Variants of a minibinder against a Stenotrophomonas DUF4279 protein

An arginine on a loop of the target stood out at this site, beside a set of strands carrying a mix of aromatic and charged side chains. The target was a DUF4279 domain-containing protein from Stenotrophomonas, possibly a single domain of it, and the binder was a minibinder of 94 residues. Nothing was measured at the bench: all structures and effects on binding came from a model's predictions.

Target sequence: MEYGRPYVVSSPARFRISLRIWHPEVRGDDITGMLGLSPKISYSAGDKRVTPKGTELTGFRTETFWSHEWLVGDSFEVAVAGISAKLLEKAEFLRHLKETGGRLEYFIGWFSTENSGFVLEHRLLKLISDLKINLAFDIYAER

Starting binder sequence: NDNDGIKVKAEVIEKNGIRLLRVKVTAKVAMEVTLYKILKSGDYRIEMKSAAGNETAELEAPASLGKSRFSVEIATASQTKVIPIEVIGDKIRI

Backbone model:
Amino acid sequence: MEYGRPYVVSSPARFRISLRIWHPEVRGDDITGMLGLSPKISYSAGDKRVTPKGTELTGFRTETFWSHEWLVGDSFEVAVAGISAKLLEKAEFLRHLKETGGRLEYFIGWFSTENSGFVLEHRLLKLISDLKINLAFDIYAER
Amino acid sequence: NDNDGIKVKAEVIEKNGIRLLRVKVTAKVAMEVTLYKILKSGDYRIEMKSAAGNETAELEAPASLGKSRFSVEIATASQTKVIPIEVIGDKIRI
Repeated sequence: MEYGRPYVVSSPARFRISLRIWHPEVRGDDITGMLGLSPKISYSAGDKRVTPKGTELTGFRTETFWSHEWLVGDSFEVAVAGISAKLLEKAEFLRHLKETGGRLEYFIGWFSTENSGFVLEHRLLKLISDLKINLAFDIYAER
Repeated sequence: NDNDGIKVKAEVIEKNGIRLLRVKVTAKVAMEVTLYKILKSGDYRIEMKSAAGNETAELEAPASLGKSRFSVEIATASQTKVIPIEVIGDKIRI
């Protein structure tokens, strides 16, 4: 069997990966500047609620929220490993966010019409943990 | 508050093999619209968009085959309104 034709691997799963950050005080612009990542969403604790065009809405932001989304790659394990390796250069900042009341999360949307899965090697899990980043999966398996 | 003219419509659609809740929101005034998925562990932000008065904000979220609960938060200059949405199969209750 292992001596037969190479298998053609089909990848029925699609995925999205975002980094999401909540913080009681650190400003969204500071997160952007420290991480060097353009945010999909960024607002800061205490700011007046406004639209992108500056129209005031009722209320104030009660916490900072910041998010960045990566373009989807071919392999989930490779994508999350590459992202985490780059974020390692900012590990001290990420740990500071956690220590000062922040929450950090990879948000993973996972879509598949067939049985699917992945393996996160223990070294990758340690890296993600050292960065203080939770893994949140939103899994949709349609049949 | 009827002064803002907030109207919400929802439907179940399919794009590229993915089952989605599509929500369309209009108001007479500028607004920010946030779509949440409601889980026992807490509310989970899916998407946030803004629209000018009389323009449509369209938001989409994956929907499971079974029961799925969402909410739409609409903020205007005068109010913040939260509208629950329940999806069971192809049925939607607002």

In the starting model, that arginine, the target's Arg49, formed salt bridges with the binder's Glu32 and Glu73. The binder's fourth strand lay against the target's Arg20, Ile41, Tyr43, Phe65 and Phe107, while binder Lys37 and Pro62 met target Tyr140. Every edit was made in the binder, and each variant was compared with the incumbent, the best design up to that point.

The first variant put tryptophan in place of Tyr44 and glutamate in place of Arg45, and it ranked far worse. On the binder's fourth strand, Tyr44 had rested against the target's Phe107, while Arg45 had hydrogen-bonded to target Arg20 and Tyr43 and leaned on Phe65. The variant had no reliable pose. A larger ring or an acid beside aromatic residues may have fitted poorly, but the edits could not be judged separately.

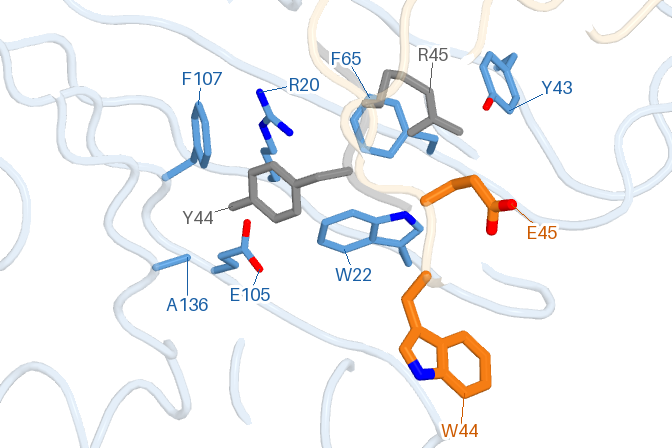
Tryptophan in place of Tyr44 and glutamate in place of Arg45, laid onto the earlier pose near target Arg20, Tyr43, Phe65 and Phe107, with old side chains gray, new ones orange and target residues blue. Throughout, dashed lines are the polar contacts of just the one model drawn; the text goes by what most predictions agree on, which may be fewer bonds.

Isoleucine in place of Thr80 came out ahead in the prediction. On the seventh strand, threonine had only grazed the target's Arg49 and Thr58, whereas isoleucine packed against Thr58. Binder residues 76 to 78 also gained backbone hydrogen bonds to Thr58, although Glu32 lost its packing with target Leu57. The larger nonpolar side chain probably helped seat the neighbouring loop. This variant became the incumbent.

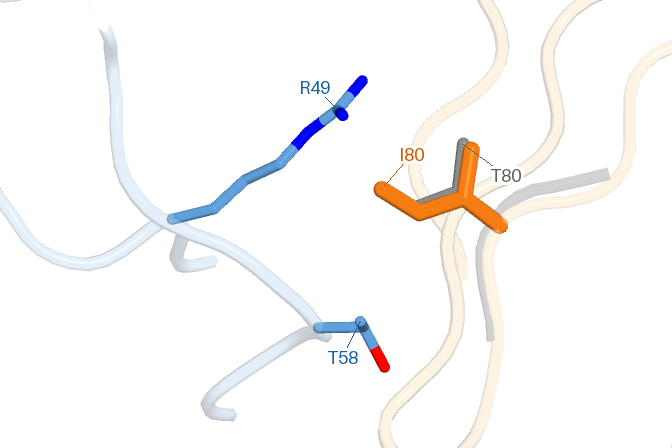
Isoleucine in place of Thr80, with target Arg49 and Thr58.

Valine in place of Lys37, phenylalanine in place of Ala63 and methionine in place of Thr76 together gave a large predicted loss. Lys37, on the third strand, had made a salt bridge to the target's Asp138 and a hydrogen bond to Tyr140, neither of which a valine side chain can supply. In the binder's loops, Ala63 had brushed Tyr140 and Thr76 had bonded to target Thr58. The model could not place this variant with confidence, and the missing lysine was only one possible cause.

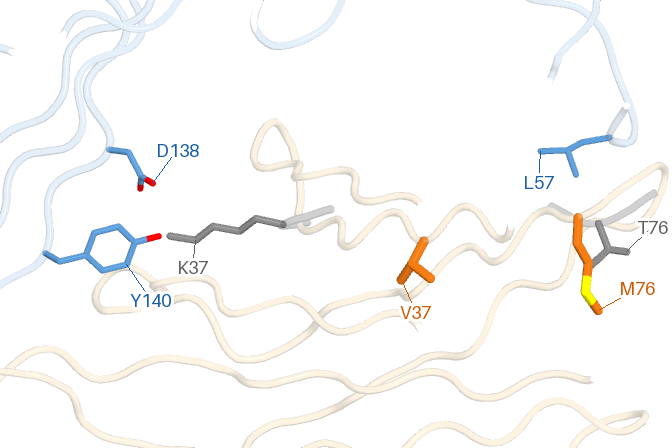
Valine in place of Lys37 and methionine in place of Thr76, laid onto the earlier pose near target Leu57, Asp138 and Tyr140.

With phenylalanine in place of Asn16, aspartate in place of Glu73 and valine in place of Ala77, the predicted effect was strongly negative. The loop residues Asn16 and Ala77 had made backbone hydrogen bonds to the target's Arg14 and Thr58 respectively, and Glu73 had reached from the sixth strand to target Arg49. No dependable pose emerged. Extra bulk may have disturbed either loop, but the contacts did not single out an edit.

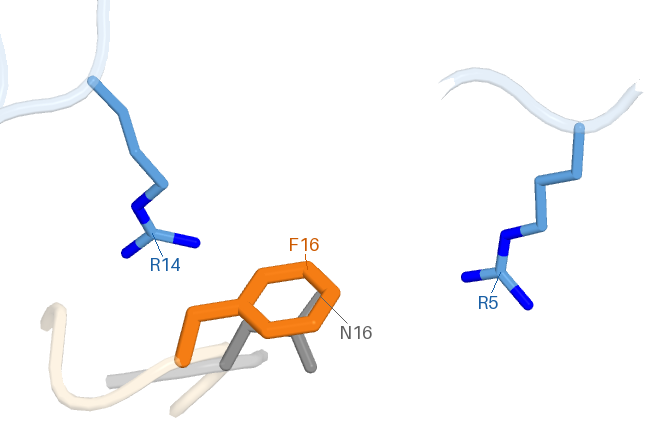
Phenylalanine in place of Asn16, laid onto the earlier pose near target Arg5 and Arg14.

Glutamate in place of Ser78 was predicted to be harmless, though no help. This loop position kept its backbone hydrogen bond to the target's Thr58, suggesting that the side chain mattered little to it. Serine stayed.

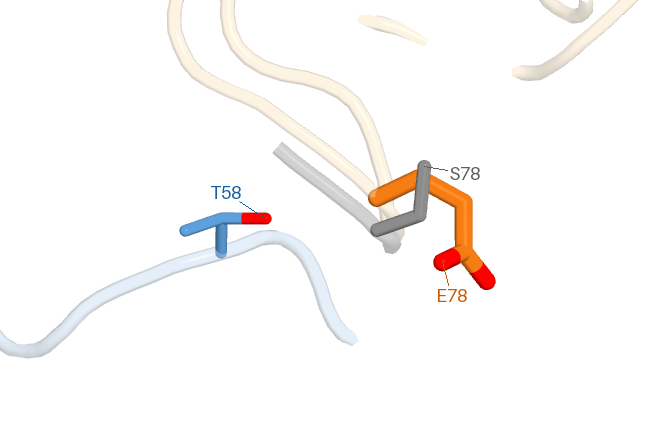
Glutamate in place of Ser78, with target Thr58.

Lysine in place of Glu32 ranked far worse. From the third strand, the glutamate had formed salt bridges with the target's Arg49 and Arg61. The edit brought a positive charge to those positive side chains, and repulsion was the likely reason that no convincing pose remained.

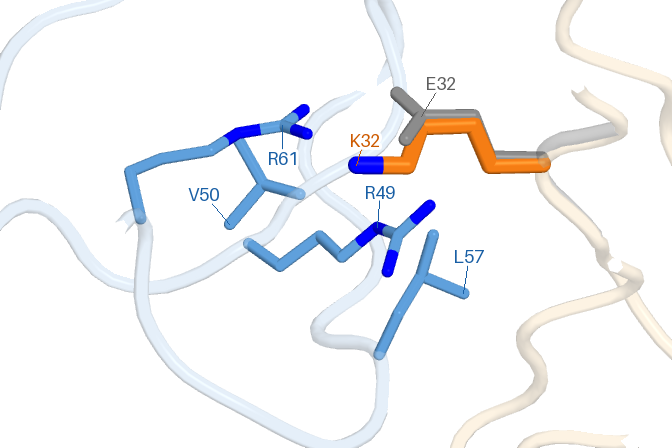
Lysine in place of Glu32, laid onto the earlier pose near target Arg49 and Arg61.

For tryptophan in place of Met48, the predicted effect was negative. The methionine, on the fourth strand, had packed against the target's Tyr43, while the tryptophan held no steady contact. Binder Asn16, Arg45 and Ser50 also lost contacts, with target Arg14, Phe65 and Pro52 respectively. The rigid ring system probably could not settle where the flexible chain had lain.

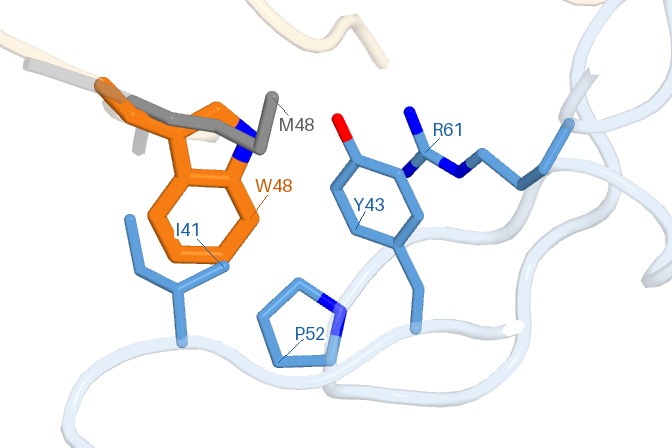
Tryptophan in place of Met48, with target Ile41, Tyr43, Pro52 and Arg61.

Tyrosine in place of Ile18, with isoleucine in place of both Ala63 and Ser78, left the ranking about level. Position 18, on the second strand, still packed against the target's Phe111, position 63 still only skimmed Tyr140, and position 78 kept its backbone bond to Thr58. The larger side chains found no new partners, and none was kept.

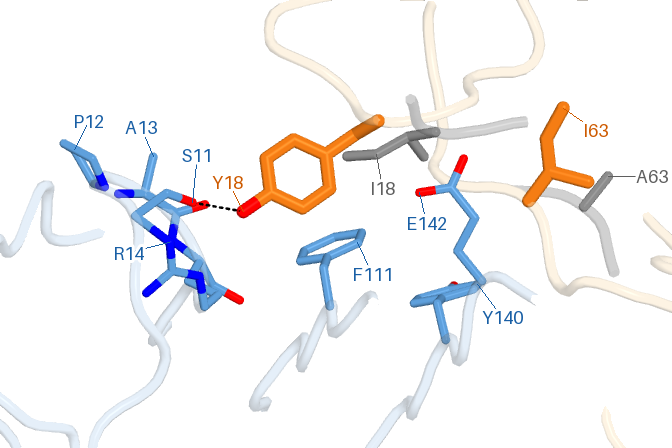
Tyrosine in place of Ile18 and isoleucine in place of Ala63, with target Arg14, Phe111, Tyr140 and Glu142.

Isoleucine in place of Arg45, glutamine in place of Glu73 and lysine in place of Ser78 gave a large predicted gain. Arg45 had held a positive charge close to the target's Arg20. Isoleucine removed that charge, kept the backbone hydrogen bond to Arg20 and packed against target Tyr43 and Phe65. Gln73 gave up the salt bridge to target Arg49, and Lys78 kept the bond to Thr58. Elsewhere, binder Glu32, Lys37 and Leu39 gained packing with target Arg49, Asp138 and Phe107 respectively. Less repulsion and a better match to the aromatic rings made position 45 a plausible source of the gain, though it was not tested alone. All three edits passed into the new incumbent.

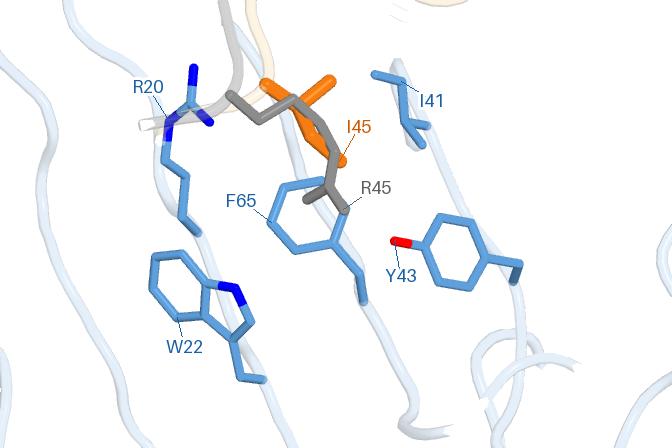
Isoleucine in place of Arg45, with target Arg20, Tyr43 and Phe65.

The variant with leucine in place of Pro62 came out behind in the prediction. Proline, on the fifth strand, had packed against the target's Phe111 and Tyr140, but leucine kept only Tyr140. Binder Ile46 picked up target Phe107, while Leu39 lost it and Tyr44 lost target Arg20 and Glu105. The compact proline ring seemed to suit the aromatic pair better and may have helped position the rest of the interface.

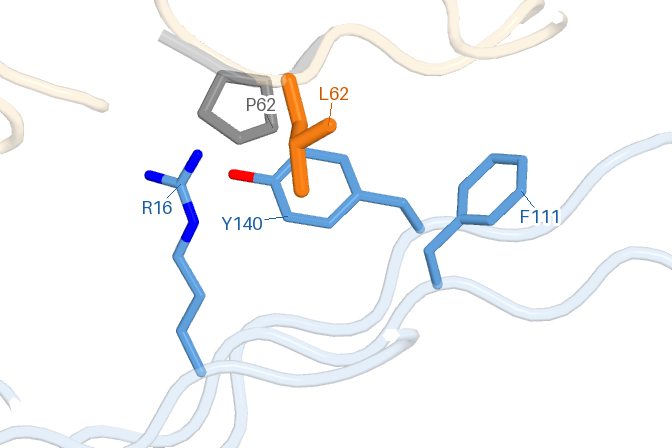
Leucine in place of Pro62, with target Arg16, Phe111 and Tyr140.

Phenylalanine in place of Leu39, combined with glycine in place of Tyr44, was predicted to be harmful. On the third strand, Phe39 kept leucine's contact with the target's Phe107 and added Asp138. Glycine, however, lost the tyrosine's packing against target Arg20 and Phe107 and its hydrogen bond to Glu105. That loss, and glycine's poor fit in strands, probably outweighed the new contacts, which included binder Ile18 with target Arg14 and Pro62 with Tyr140.

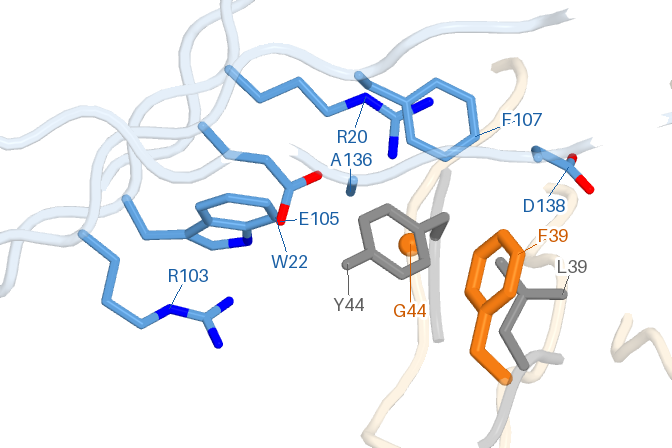
Glycine in place of Tyr44 and phenylalanine in place of Leu39, with target Arg20, Glu105, Phe107 and Asp138.

Valine in place of Ala75 made little predicted difference. On the sixth strand, it extended alanine's contact with the target's Arg49 to Leu57 and Thr58. Meanwhile binder Glu32 lost its hold on Arg49 and Thr76 lost a hydrogen bond to Thr58, so the gains and losses may have cancelled. Alanine was retained.

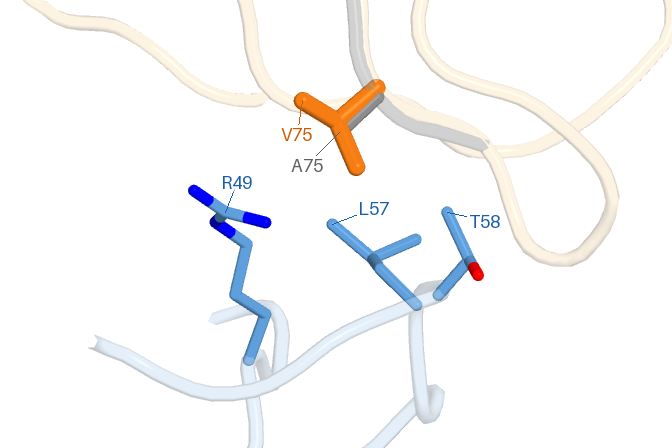
Valine in place of Ala75, with target Arg49, Leu57 and Thr58.

Arginine in place of Tyr44 and tyrosine in place of Leu65 ranked about the same as the incumbent. Arg44 kept the contact with the target's Phe107, exchanged Arg20 for Trp22 and turned the hydrogen bond with Glu105 into a salt bridge. In a binder loop, Tyr65 kept leucine's packing against target Arg143 but lost Glu142. The new charge pair brought no net benefit in this combination, and the incumbent stood.

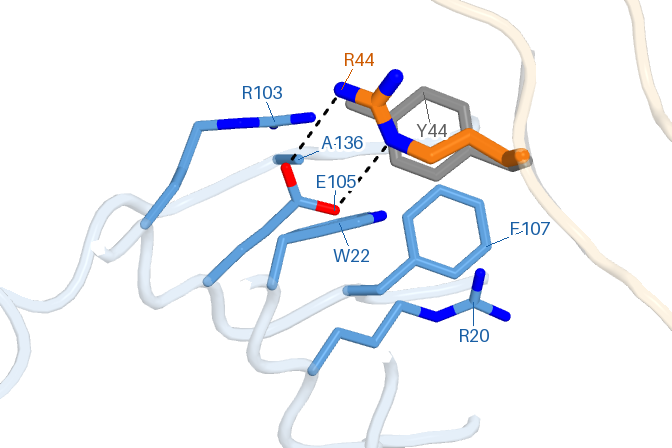
Arginine in place of Tyr44, with target Arg20, Trp22, Glu105 and Phe107.

A predicted loss followed from valine in place of Ile18, leucine in place of Glu32 and arginine in place of Ala63. Val18 still touched the target's Phe111, and Arg63 gained a salt bridge to target Glu142. Leu32 packed against target Arg49 but could not form the salt bridges to Arg49 and Arg61, and binder Lys37 lost its hydrogen bond to Tyr140. The missing acid was a likely cause, consistent with the earlier lysine at position 32, although the other edits may have contributed.

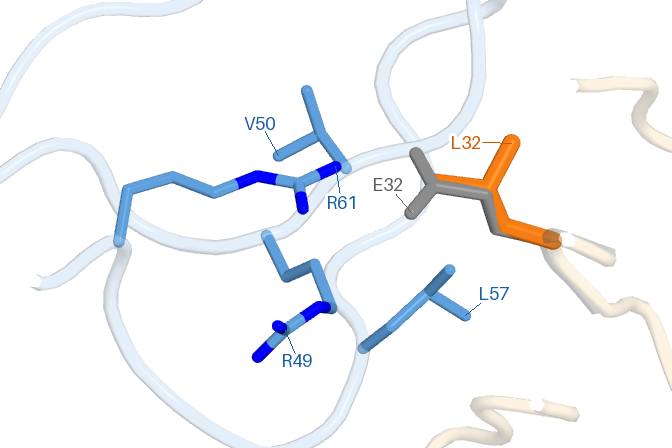
Leucine in place of Glu32, with target Arg49, Leu57 and Arg61.

Tyrosine in place of Leu65, this time alone, was predicted to be neutral. It again kept the target's Arg143 and lost Glu142, and binder Lys37 no longer packed against target Asp138. This loop position appeared to tolerate either side chain, and leucine stayed.

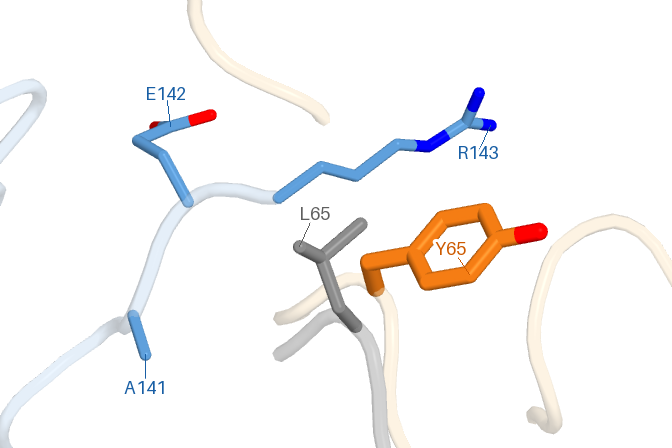
Tyrosine in place of Leu65, with target Ala141, Glu142 and Arg143.

Arginine in place of Tyr44, now with methionine in place of Ile46, ranked better. Arg44 again lay against the target's Trp22 and Phe107 and paired with Glu105. Met46, on the same strand, kept the backbone hydrogen bond to target Lys40 and also reached Phe107. Binder Ile18 gained contact with target Arg14, while Ala75 lost Arg49. Since the earlier variant with Arg44 had been level, the methionine's longer reach may have made the difference, alone or together with the arginine. Both edits were carried forward.

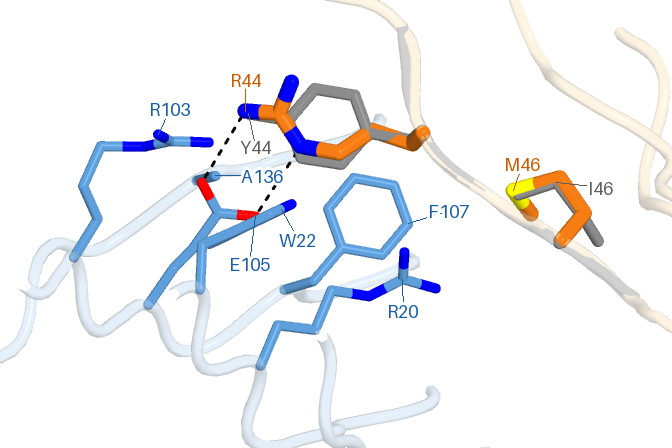
Arginine in place of Tyr44 and methionine in place of Ile46, with target Trp22, Glu105 and Phe107.

Leucine in place of Lys37 and valine in place of Thr76 came out far behind in the prediction. The lysine had bonded to the target's Asp138 and Tyr140, and the threonine to target Thr58. As before, making both positions nonpolar left no trustworthy pose. Losing the salt bridge was a reasonable explanation, but Lys37 was never changed without Thr76, so either could have been responsible.

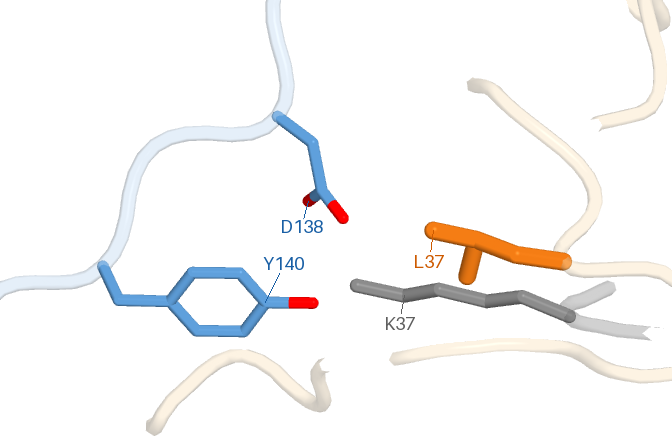
Leucine in place of Lys37, laid onto the earlier pose near target Asp138 and Tyr140.

The best design overall was therefore the incumbent carrying Arg44, Ile45, Met46, Gln73, Lys78 and Ile80. It ranked far better than the start, and its interface was predicted with confidence.

Final binder sequence: NDNDGIKVKAEVIEKNGIRLLRVKVTAKVAMEVTLYKILKSGDRIMEMKSAAGNETAELEAPASLGKSRFSVQIATAKQIKVIPIEVIGDKIRI

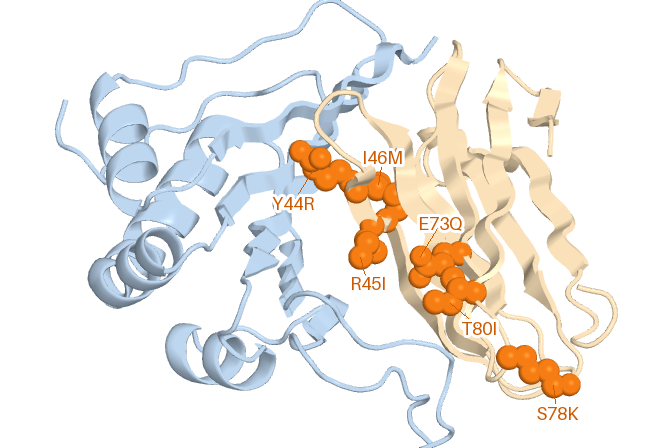
The whole final complex, with the target pale blue, the binder pale orange and the side chains that differ from the start as orange spheres.

The predictions favored an acid at binder position 32, facing the target's Arg49 and Arg61, while the acid at 73 could be given up. They favored keeping Lys37 against target Asp138 and Tyr140, together with Thr76 against Thr58. Along the fourth strand, the preferred arrangement had arginine at 44 beside target Trp22, Glu105 and Phe107, where tyrosine also served, isoleucine at 45 on Tyr43 and Phe65, and methionines at 46 and 48 on Phe107 and Tyr43 respectively. Proline at 62 suited target Phe111 and Tyr140, and isoleucine at 80 suited Thr58. Positions 65 and 78 were tolerant.

The clearest things to avoid, as predicted, were a positive charge at 32, tryptophan at 48 and leucine at 62. Evidence from combined edits also argued against a nonpolar residue at 32, a charged one at 45, glycine at 44, and making both 37 and 76 nonpolar.